A binder at this site faces a surface of mixed chemistry. Small nonpolar side chains lie among lysines, an arginine and glutamates, spread over strands and their neighboring loops. Covering the nonpolar parts can strip water from nearby charges, a cost that hydrogen bonds or opposite charges must repay.

The target was a discoidin domain-containing protein from Pseudomonadota, possibly a single domain of it: MIIDGDLMFSDKQDVSATGYSSNTVEIHPNLSPAGLDMAVQIVVRSASSEAATLTVELETSSDNTAWAKVAGVAKPSGEAVFSLSLNNVAGLRKYLRLRYVVSGAFNIMSMLVAGSGFSSAARVGNLPARGQE

The starting binder was a nanobody: QVQLVESGGGLVQAGGSLRLSCTASGRTSSIKVVAWFRQAPGKERDRVSAILFSIDYTWYHDSVKGRFTISRDNAKNTVYLQMNSLKPEDTAVYYCAASRSNDFSFESRYDYWGQGTQVTVSS

The predicted pose of the binder on its target:
């Protein structure tokens, strides 16, 4: 699994209460939805129980301070890997972050991916955490 | 309808290496995850490492990170566990397990199990 660290929302983040990804991701002009198929790839590395629930919400901002929700996806039962497509998401701005709405606790790796690699062609691996601006 | 056969176990001195193999036969196209578990005498069975085929994601228990490597060879329907820098506490029966779901976190999600192979690390 190959990951550009600038595209990671969470690098093995422990999420025990509803809250935000530790990183924001900045969209470059060449990664716009008009130019590439894009998605948020989520890997649940562990969960507190099989009954735990996770919904991942995508938020966007022009200035990294005022945020609006633009999309979301619930983790499917029995799946540790899932994605949220950005192809039909209107209103994307320069900055993206995730909101994790949880019942229970999770350890999450999440990143923005492009091209054909959302679940079958993309490689996602361990990367150093990146600081946020 | 999937059979898993482990091989490569044995006796090795501390600091040594072994490579375990898990070869799958039958309806292998349904398999999405392969994991290695181990069980030492008197202890619960623990997940050691896992590989998720869809994105080649690999997971390692903290006790083995940097020493063990999981990999696969699709042409041979085989998953390997390369075990380096072995310690006496790595002594256990190692089991290969396979899942038809992408949820690799819970032992209950593994549909198929091998019979196990003994690894013994002497000091």
């Amino acid at each position: 699994m190959i990951i550009d660290g600038d595209l990671m929302f969470s690098d093995k983040q422990d999420v025990s209460a509803t809250g935000y990804s530790s990183n924001t991701v900045e969209i470059h002009p060449n990664l716009s939805p008009a130019g590439l198929d894009m998605a948020v790839q989520i890997v649940v590395r562990s969960a507190s129980s099989e009954a735990a629930t996770l919904t991942v919400e995508l938020e966007t901002s022009s200035d990294n301070t005022a945020w609006a929700k633009v999309a979301g996806v619930a983790k499917p039962s029995g799946e540790a890997v899932f994605s949220l497509s950005l192809n039909n998401v209107a209103g994307l701005r320069k900055y993206l972050r995730l909101r994790y709405v949880v019942s229970g606790a999770f350890n999450i790796m999440s990143m923005l991916v492009a091209g054909s690699g959302f679940s079958s062609a993309a490689r996602v691996g361990n990367l150093p955490a990146r600081g946020q601006e | 309808q999937v059979q898993l056969v482990e091989s490569g176990g044995g006796l090795v001195q501390a600091g040594g290496s072994l490579r375990l193999s898990c070869t799958a036969s039958g309806r292998t196209s349904s398999i999405k995850v392969v994991a290695w578990f181990r069980q030492a005498p008197g202890k619960e069975r623990d997940r050691v490492s896992a590989i998720l085929f869809s994105i080649d994601y690999t997971w390692y228990h903290d006790s083995v990170k940097g020493r063990f490597t999981i990999s696969r060879d699709n042409a041979k329907n085989t998953v390997y566990l390369q075990m380096n820098s072995l310690k006496p506490e790595d002594t256990a029966v190692y089991y290969c397990a396979a899942s038809r779901s992408n949820d690799f976190s819970f032992e209950s999600r593994y549909d198929y199990w091998g019979q196990g192979t003994q690894v013994t690390v002497s000091s």

All structures and binding effects described here were predicted by computer, and none was measured at the bench. Residues are numbered sequentially along each chain, without an antibody numbering scheme. Each round mutated the working design, the best so far, and was compared with it.

## Round 1: F106L

F106L, in the binder's CDR3 loop, gave a much poorer predicted binder. The phenylalanine had rested against target A47, S49 and E50, and with leucine the complex could not be modelled reliably. A flat ring probably covers this stretch better than a smaller, branched side chain.

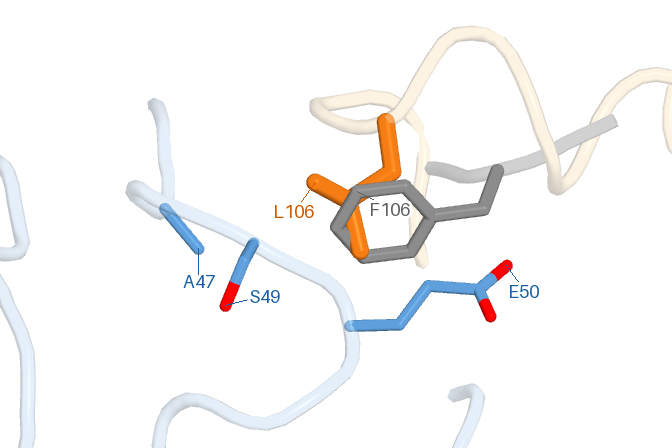
F106L is shown with the old side chain in gray, the new one in orange, and target A47, S49 and E50 in blue. In every panel, a dashed line is a polar contact in that particular model; the text goes by what most predictions agree on, which may be fewer bonds.

## Round 2: I55V

The CDR2 mutation I55V was predicted to impair binding. Isoleucine had made a hydrophobic contact with target V81, whereas the valine variant had no dependable docked structure. Valine is one carbon shorter, so lost reach is a plausible cause.

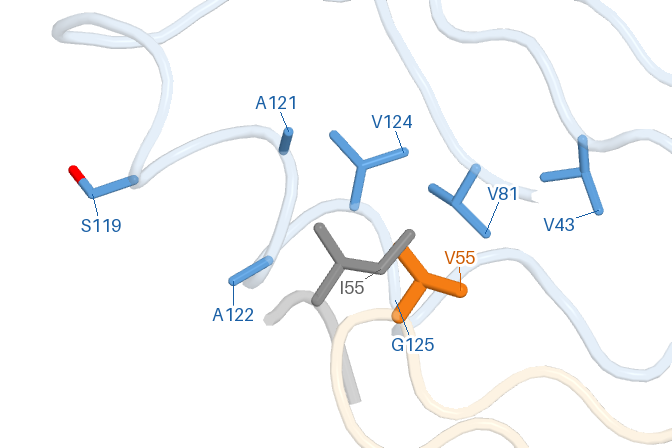
I55V is drawn with nearby target residues, including V43 and V81.

## Round 3: Y57V and D103R

With Y57V in CDR2 and D103R in CDR3, predicted binding was far weaker. Binder Y57 had covered target V43, R45 and M109 and hydrogen-bonded to R45, while D103 lay against target G78 and E79. Valine offers neither ring nor hydroxyl, and arginine reverses the charge. The variant's placement was uncertain, and either mutation could have been responsible.

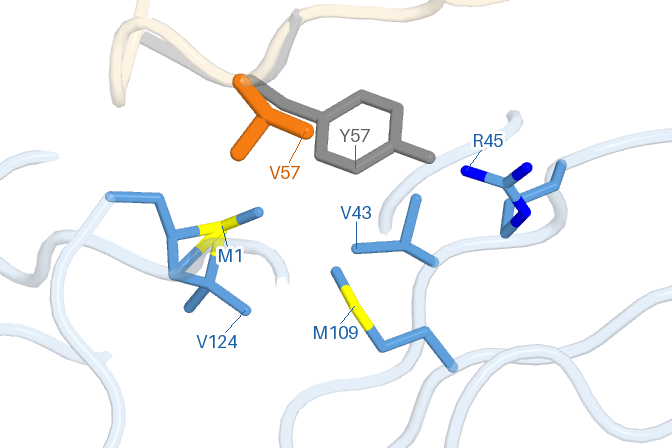
Y57V is overlaid on the earlier design's pose, near target V43, R45 and M109.

## Round 4: S54I

S54I, in CDR2, came out behind in the prediction. The serine had only grazed target S120, and the variant yielded no trustworthy complex. So faint a contact does not explain the loss.

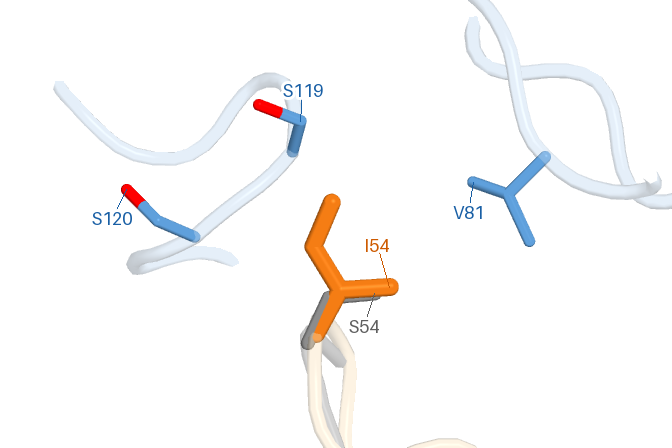
S54I is superimposed on the earlier design's pose, with target V81, S119 and S120.

## Round 5: L52I and F106Y

The calculation disfavored L52I in CDR2 combined with F106Y. Binder L52 had brushed target V81, and F106 had covered target A47, S49 and E50. No clear binding geometry emerged, so the shifted branch at 52 and the added hydroxyl at 106 both remained suspects.

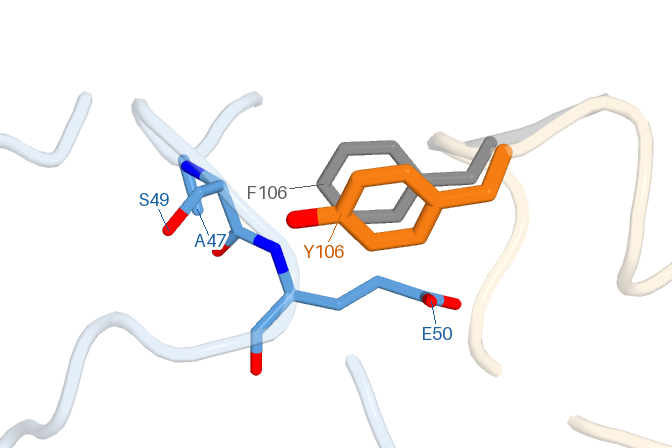
F106Y appears beside target A47, S49 and E50.

## Round 6: D103F and S105V

Two CDR3 mutations, D103F and S105V, were predicted to impair binding severely. The aspartate had lain against target G78 and E79, and the serine had hydrogen-bonded to the backbone of target R45. Both polar groups became nonpolar, but without a reliable complex their effects could not be separated.

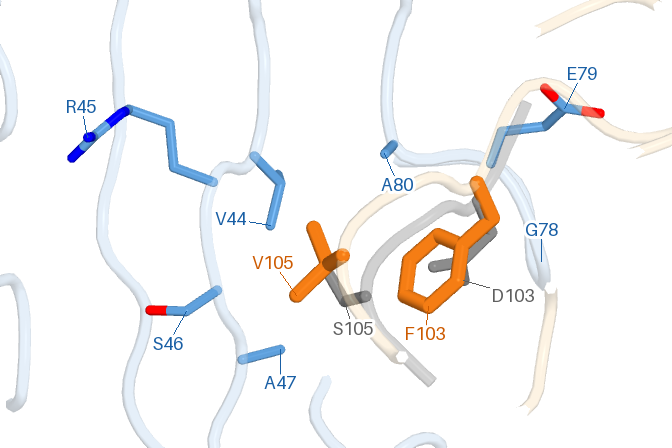
D103F and S105V are shown with target V44 to A47 and G78 to A80.

## Round 7: S54K and S105V

S54K with S105V produced a far better predicted binder, which became the working design. V105 gave up the hydrogen bond to the target R45 backbone and settled against target S46. K54 found no lasting partner, while binder I55 gained a contact with target F118.

Added nonpolar contact may have helped, though neither mutation was tested alone. Since S105V also appeared in round 6, D103F now looked the likelier cause of that loss.

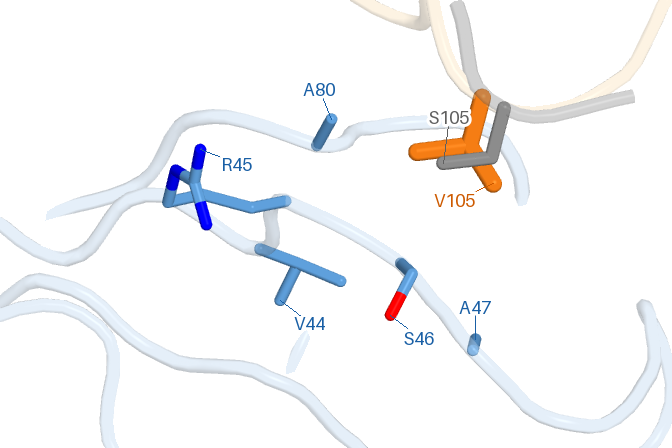
S105V is drawn against target V44 to A47 and A80.

## Round 8: V105Y

V105Y left predicted binding about the same and was not kept. Valine had touched only target S46, while tyrosine spread along V44 to A47. Binder K32 gained a salt bridge to target E79, and K54 a hydrogen bond to the target V81 backbone.

Meanwhile, binder L52 lost its contact with V81, and N102 switched its backbone hydrogen bond from target A80 to G78. Gains and losses may have cancelled.

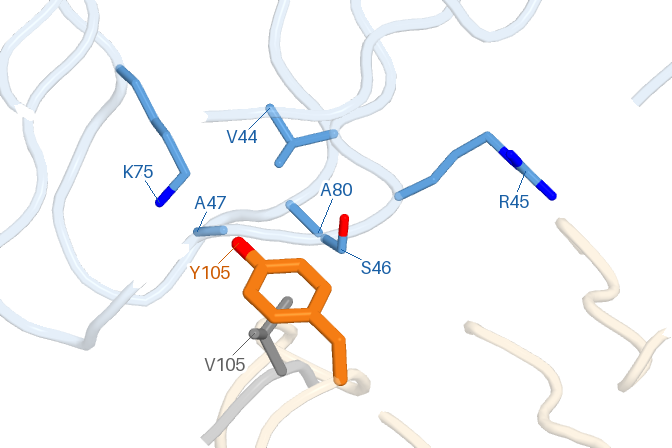
V105Y is shown among target V44 to A47, K75 and A80.

## Round 9: N102T

The CDR3 mutation N102T came out roughly level in the prediction, so the working design stood. Asparagine had hydrogen-bonded to target E79 and, through its backbone, to A80. Threonine bonded to E79 and the backbone of A80 and V81, and also leaned on V81. One polar arrangement had apparently replaced another of similar worth.

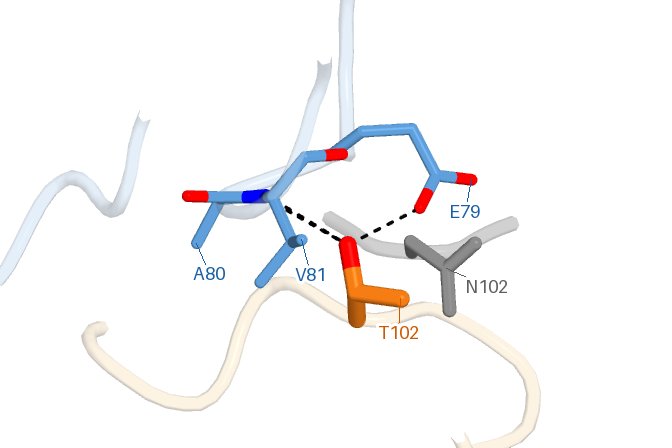
N102T appears with target E79, A80 and V81.

## Round 10: R109D

Predicted binding was much weaker with R109D in CDR3. The arginine only skimmed target E50 and G78 in the working design, although it had formed a salt bridge with E50 at the start. The variant could not be placed with confidence. Aspartate probably repelled E50, since charges interact even without close packing.

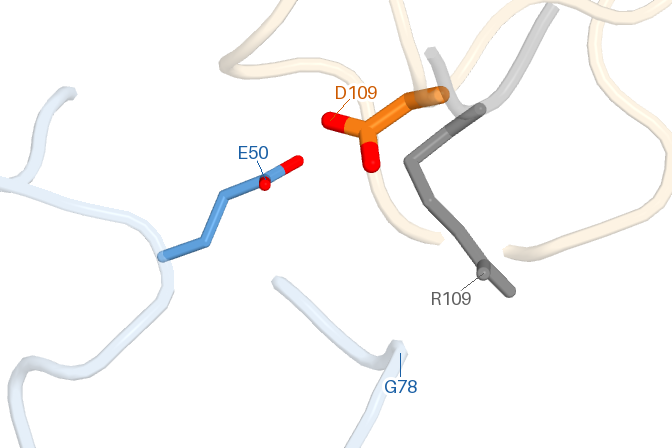
R109D is drawn near target E50 and G78.

## Round 11: D103E and V105Y

D103E together with V105Y was favored by the calculation, and both entered the working design. Aspartate had rested on target G78. The longer glutamate lay along G78 and E79 and formed a salt bridge with target K75. Y105 again covered target V44 to A47, and N102 again traded A80 for G78. Binder L52 and I55 lost their contacts with target V81 and F118, respectively.

Because V105Y alone had been neutral, the gain probably came from the glutamate's reach, perhaps in cooperation with the tyrosine.

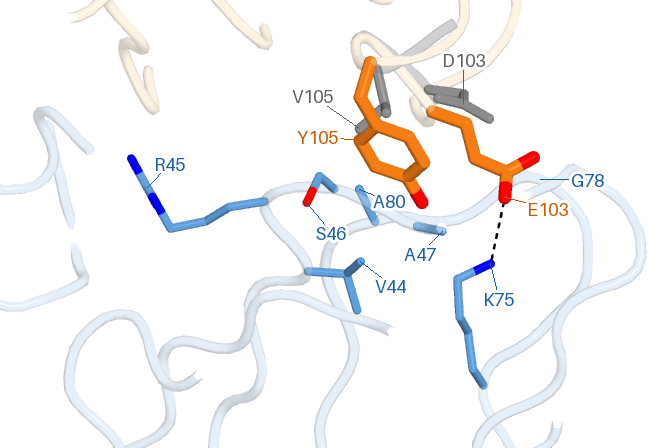
V105Y and D103E are shown with the old binder laid onto the new pose, near target V44 to A47, K75 and G78.

## Round 12: N102T

On this background, N102T was predicted to improve binding and was carried forward. Threonine kept asparagine's hydrogen bonds to the target G78 backbone and to E79. It also moved its packing from E79 to A80 and bonded to the A80 backbone.

The same mutation had been neutral in round 9. Its value thus depended on the changes at 103 and 105, which may have positioned the loop to use both threonine's hydroxyl and its methyl group.

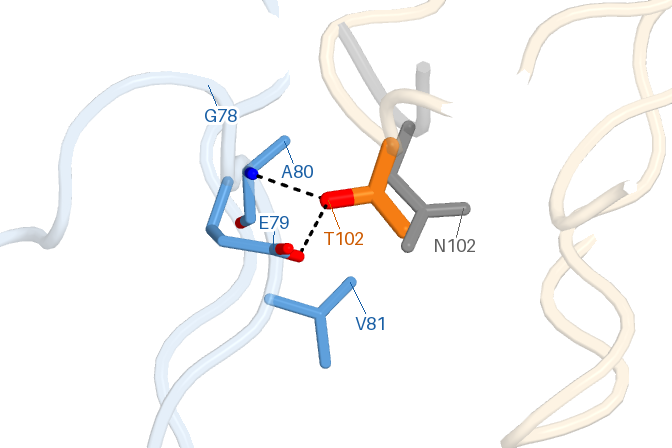
N102T is drawn alongside target G78 to V81.

## Round 13: Y57L and F106L

Y57L paired with F106L made a poorer predicted binder. L57 lost tyrosine's packing and hydrogen bond with target R45 and scarcely reached V43. L106 held target E50 but let go of A47 and S49. Binder E103 gained a hydrogen bond to the target G78 backbone, and R109 packed against E50, but these apparently could not make up for the missing rings.

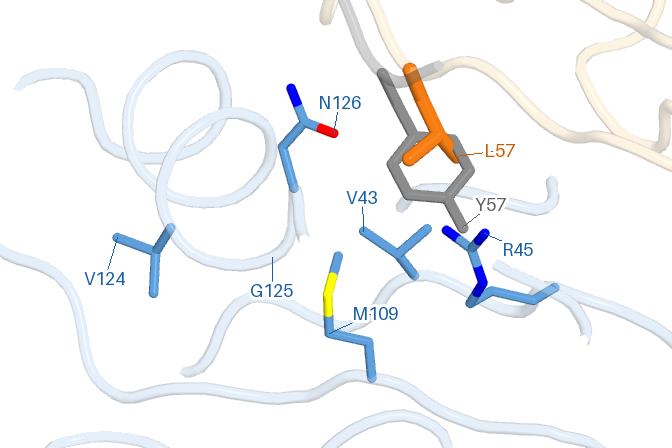
Y57L appears with target residues including V43, R45 and M109.

## Round 14: K54H and Y57D

The CDR2 pair K54H and Y57D came out behind in the prediction. Histidine met target V81, where lysine had lacked a stable contact. Aspartate might seem a natural partner for target R45, but it left both V43 and R45 and only brushed A122, V124, G125 and L127. Losing the tyrosine probably outweighed the new contact.

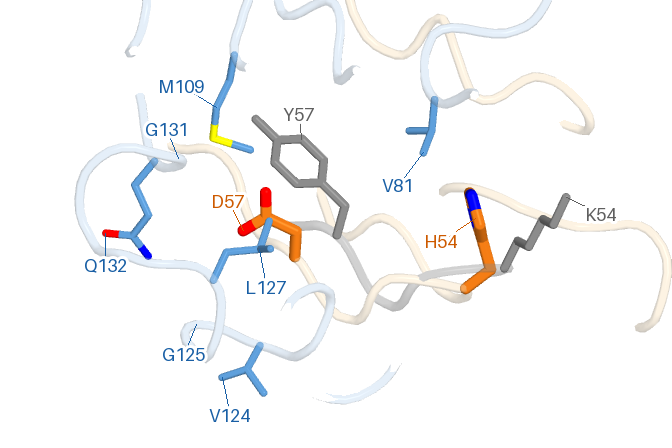
Y57D and K54H are shown with target residues including V81, V124, G125 and L127.

## Round 15: I55F and Y57H

Predicted binding was weaker with I55F and Y57H. F55 retained target V81 and added F118, while H57 kept target V43 but lost R45. The binder also shifted on the target. Histidine's smaller ring may not span both residues, though the bulkier F55 could equally have caused the movement.

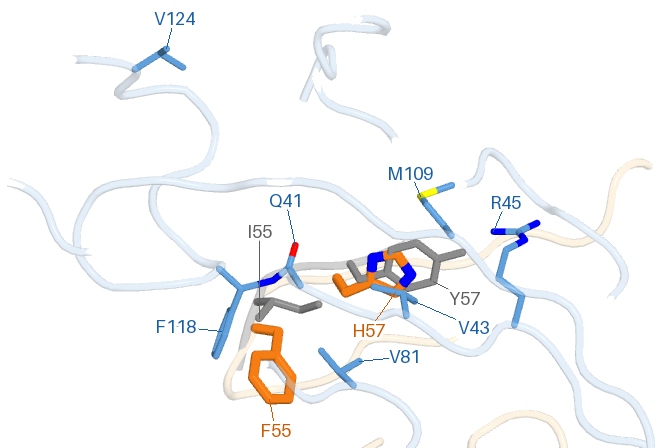
Y57H and I55F are drawn with target residues including V43, R45, V81 and F118.

## Round 16: Y57R

Y57R was disfavored by the calculation. Tyrosine's firm hold on target V43 and R45 gave way to glancing contacts with V43, M109, R123, Q132 and E133. This single mutation isolated position 57. Like the earlier replacements, it suggested that both ring and hydroxyl matter, and arginine may also have been repelled by R45.

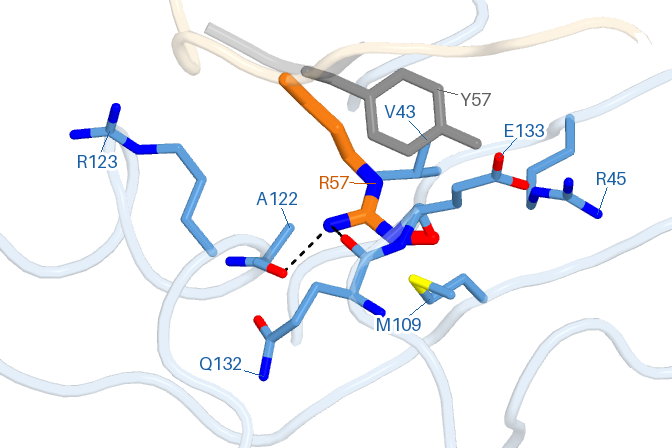
Y57R is shown with target residues including V43, R45, M109 and E133.

## Round 17: I55V and Y105S

Combining I55V with Y105S was predicted to impair binding greatly. V55 still touched target V81, but S105 kept only S46 of the V44 to A47 and A80 surface that tyrosine had covered. The binder moved, and E103 came off target E79. New contacts from T102 to target V81 and from E103 to the A80 backbone apparently did not compensate.

Lost coverage at 105 was a likely factor, but I55V had already been unfavorable alone.

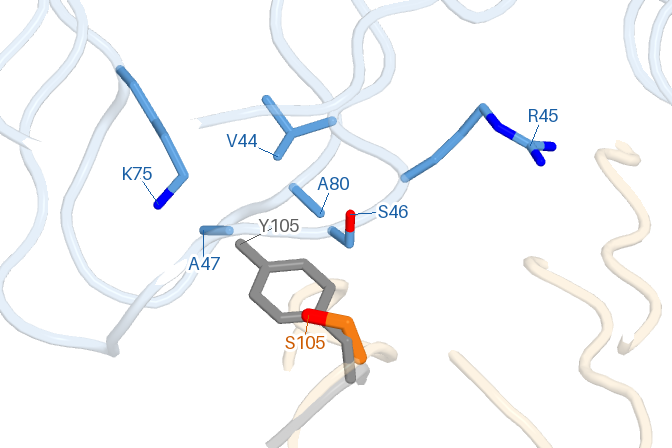
Y105S appears beside target V44 to A47, K75 and A80.

## Round 18: F104S and F106I

F104S and F106I, both in CDR3, gave a far poorer predicted binder. F104 had lain against target R45, whereas serine made no persistent contact. I106 retained target E50 but lost A47 and S49, and the binder changed position. Removing both rings probably left the loop poorly anchored, though each mutation's share is unknown.

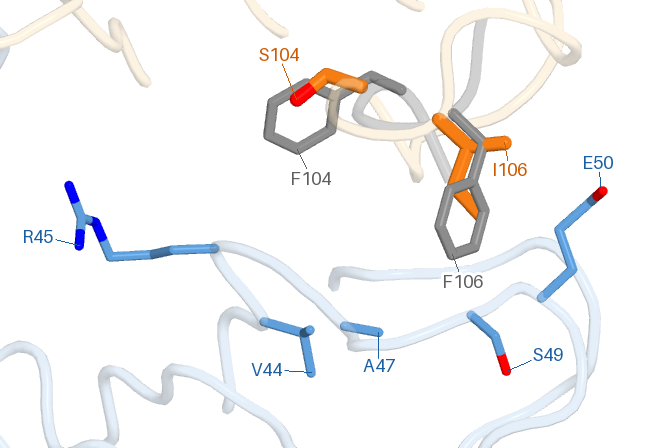
F106I and F104S are drawn with target V44, R45, A47, S49 and E50.

## The design and its site

The best design came from round 12 and carried S54K, N102T, D103E and S105Y relative to the start. It was a far better predicted binder than the starting nanobody, with a confidently modelled interface.

Its sequence was: QVQLVESGGGLVQAGGSLRLSCTASGRTSSIKVVAWFRQAPGKERDRVSAILFKIDYTWYHDSVKGRFTISRDNAKNTVYLQMNSLKPEDTAVYYCAASRSTEFYFESRYDYWGQGTQVTVSS

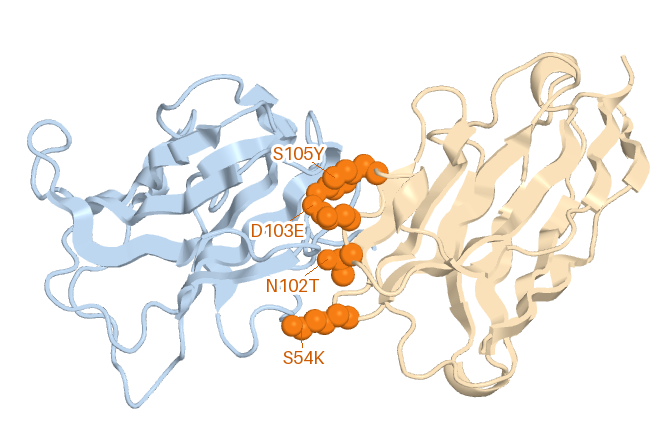
The whole final complex shows the target in pale blue, the binder in pale orange and the side chains that differ from the start as orange spheres.

The predictions favor aromatic coverage of the target from V43 to E50. Binder Y57 covers V43 and R45 and hydrogen-bonds to R45, F104 also lies on R45, and F106 covers A47, S49 and E50. At 105, tyrosine and valine performed alike in direct comparison. Isoleucine at 55 suits target V81, while K54 has no clear contact role.

Around this core, the predictions favor well-placed polar groups. A glutamate at binder 103 reaches target K75, and alongside E103 and Y105, threonine at 102 hydrogen-bonds along target G78 to A80. Binder K32 pairs with target E79, while S108 and R109 engage E50.

The calculations argue against replacing Y57 or F106, shortening I55, putting isoleucine at 54, or placing an acid at 109. Arginine or phenylalanine at 103 and serine at 104 or 105 also look unfavorable, although those mutations were only tried in pairs.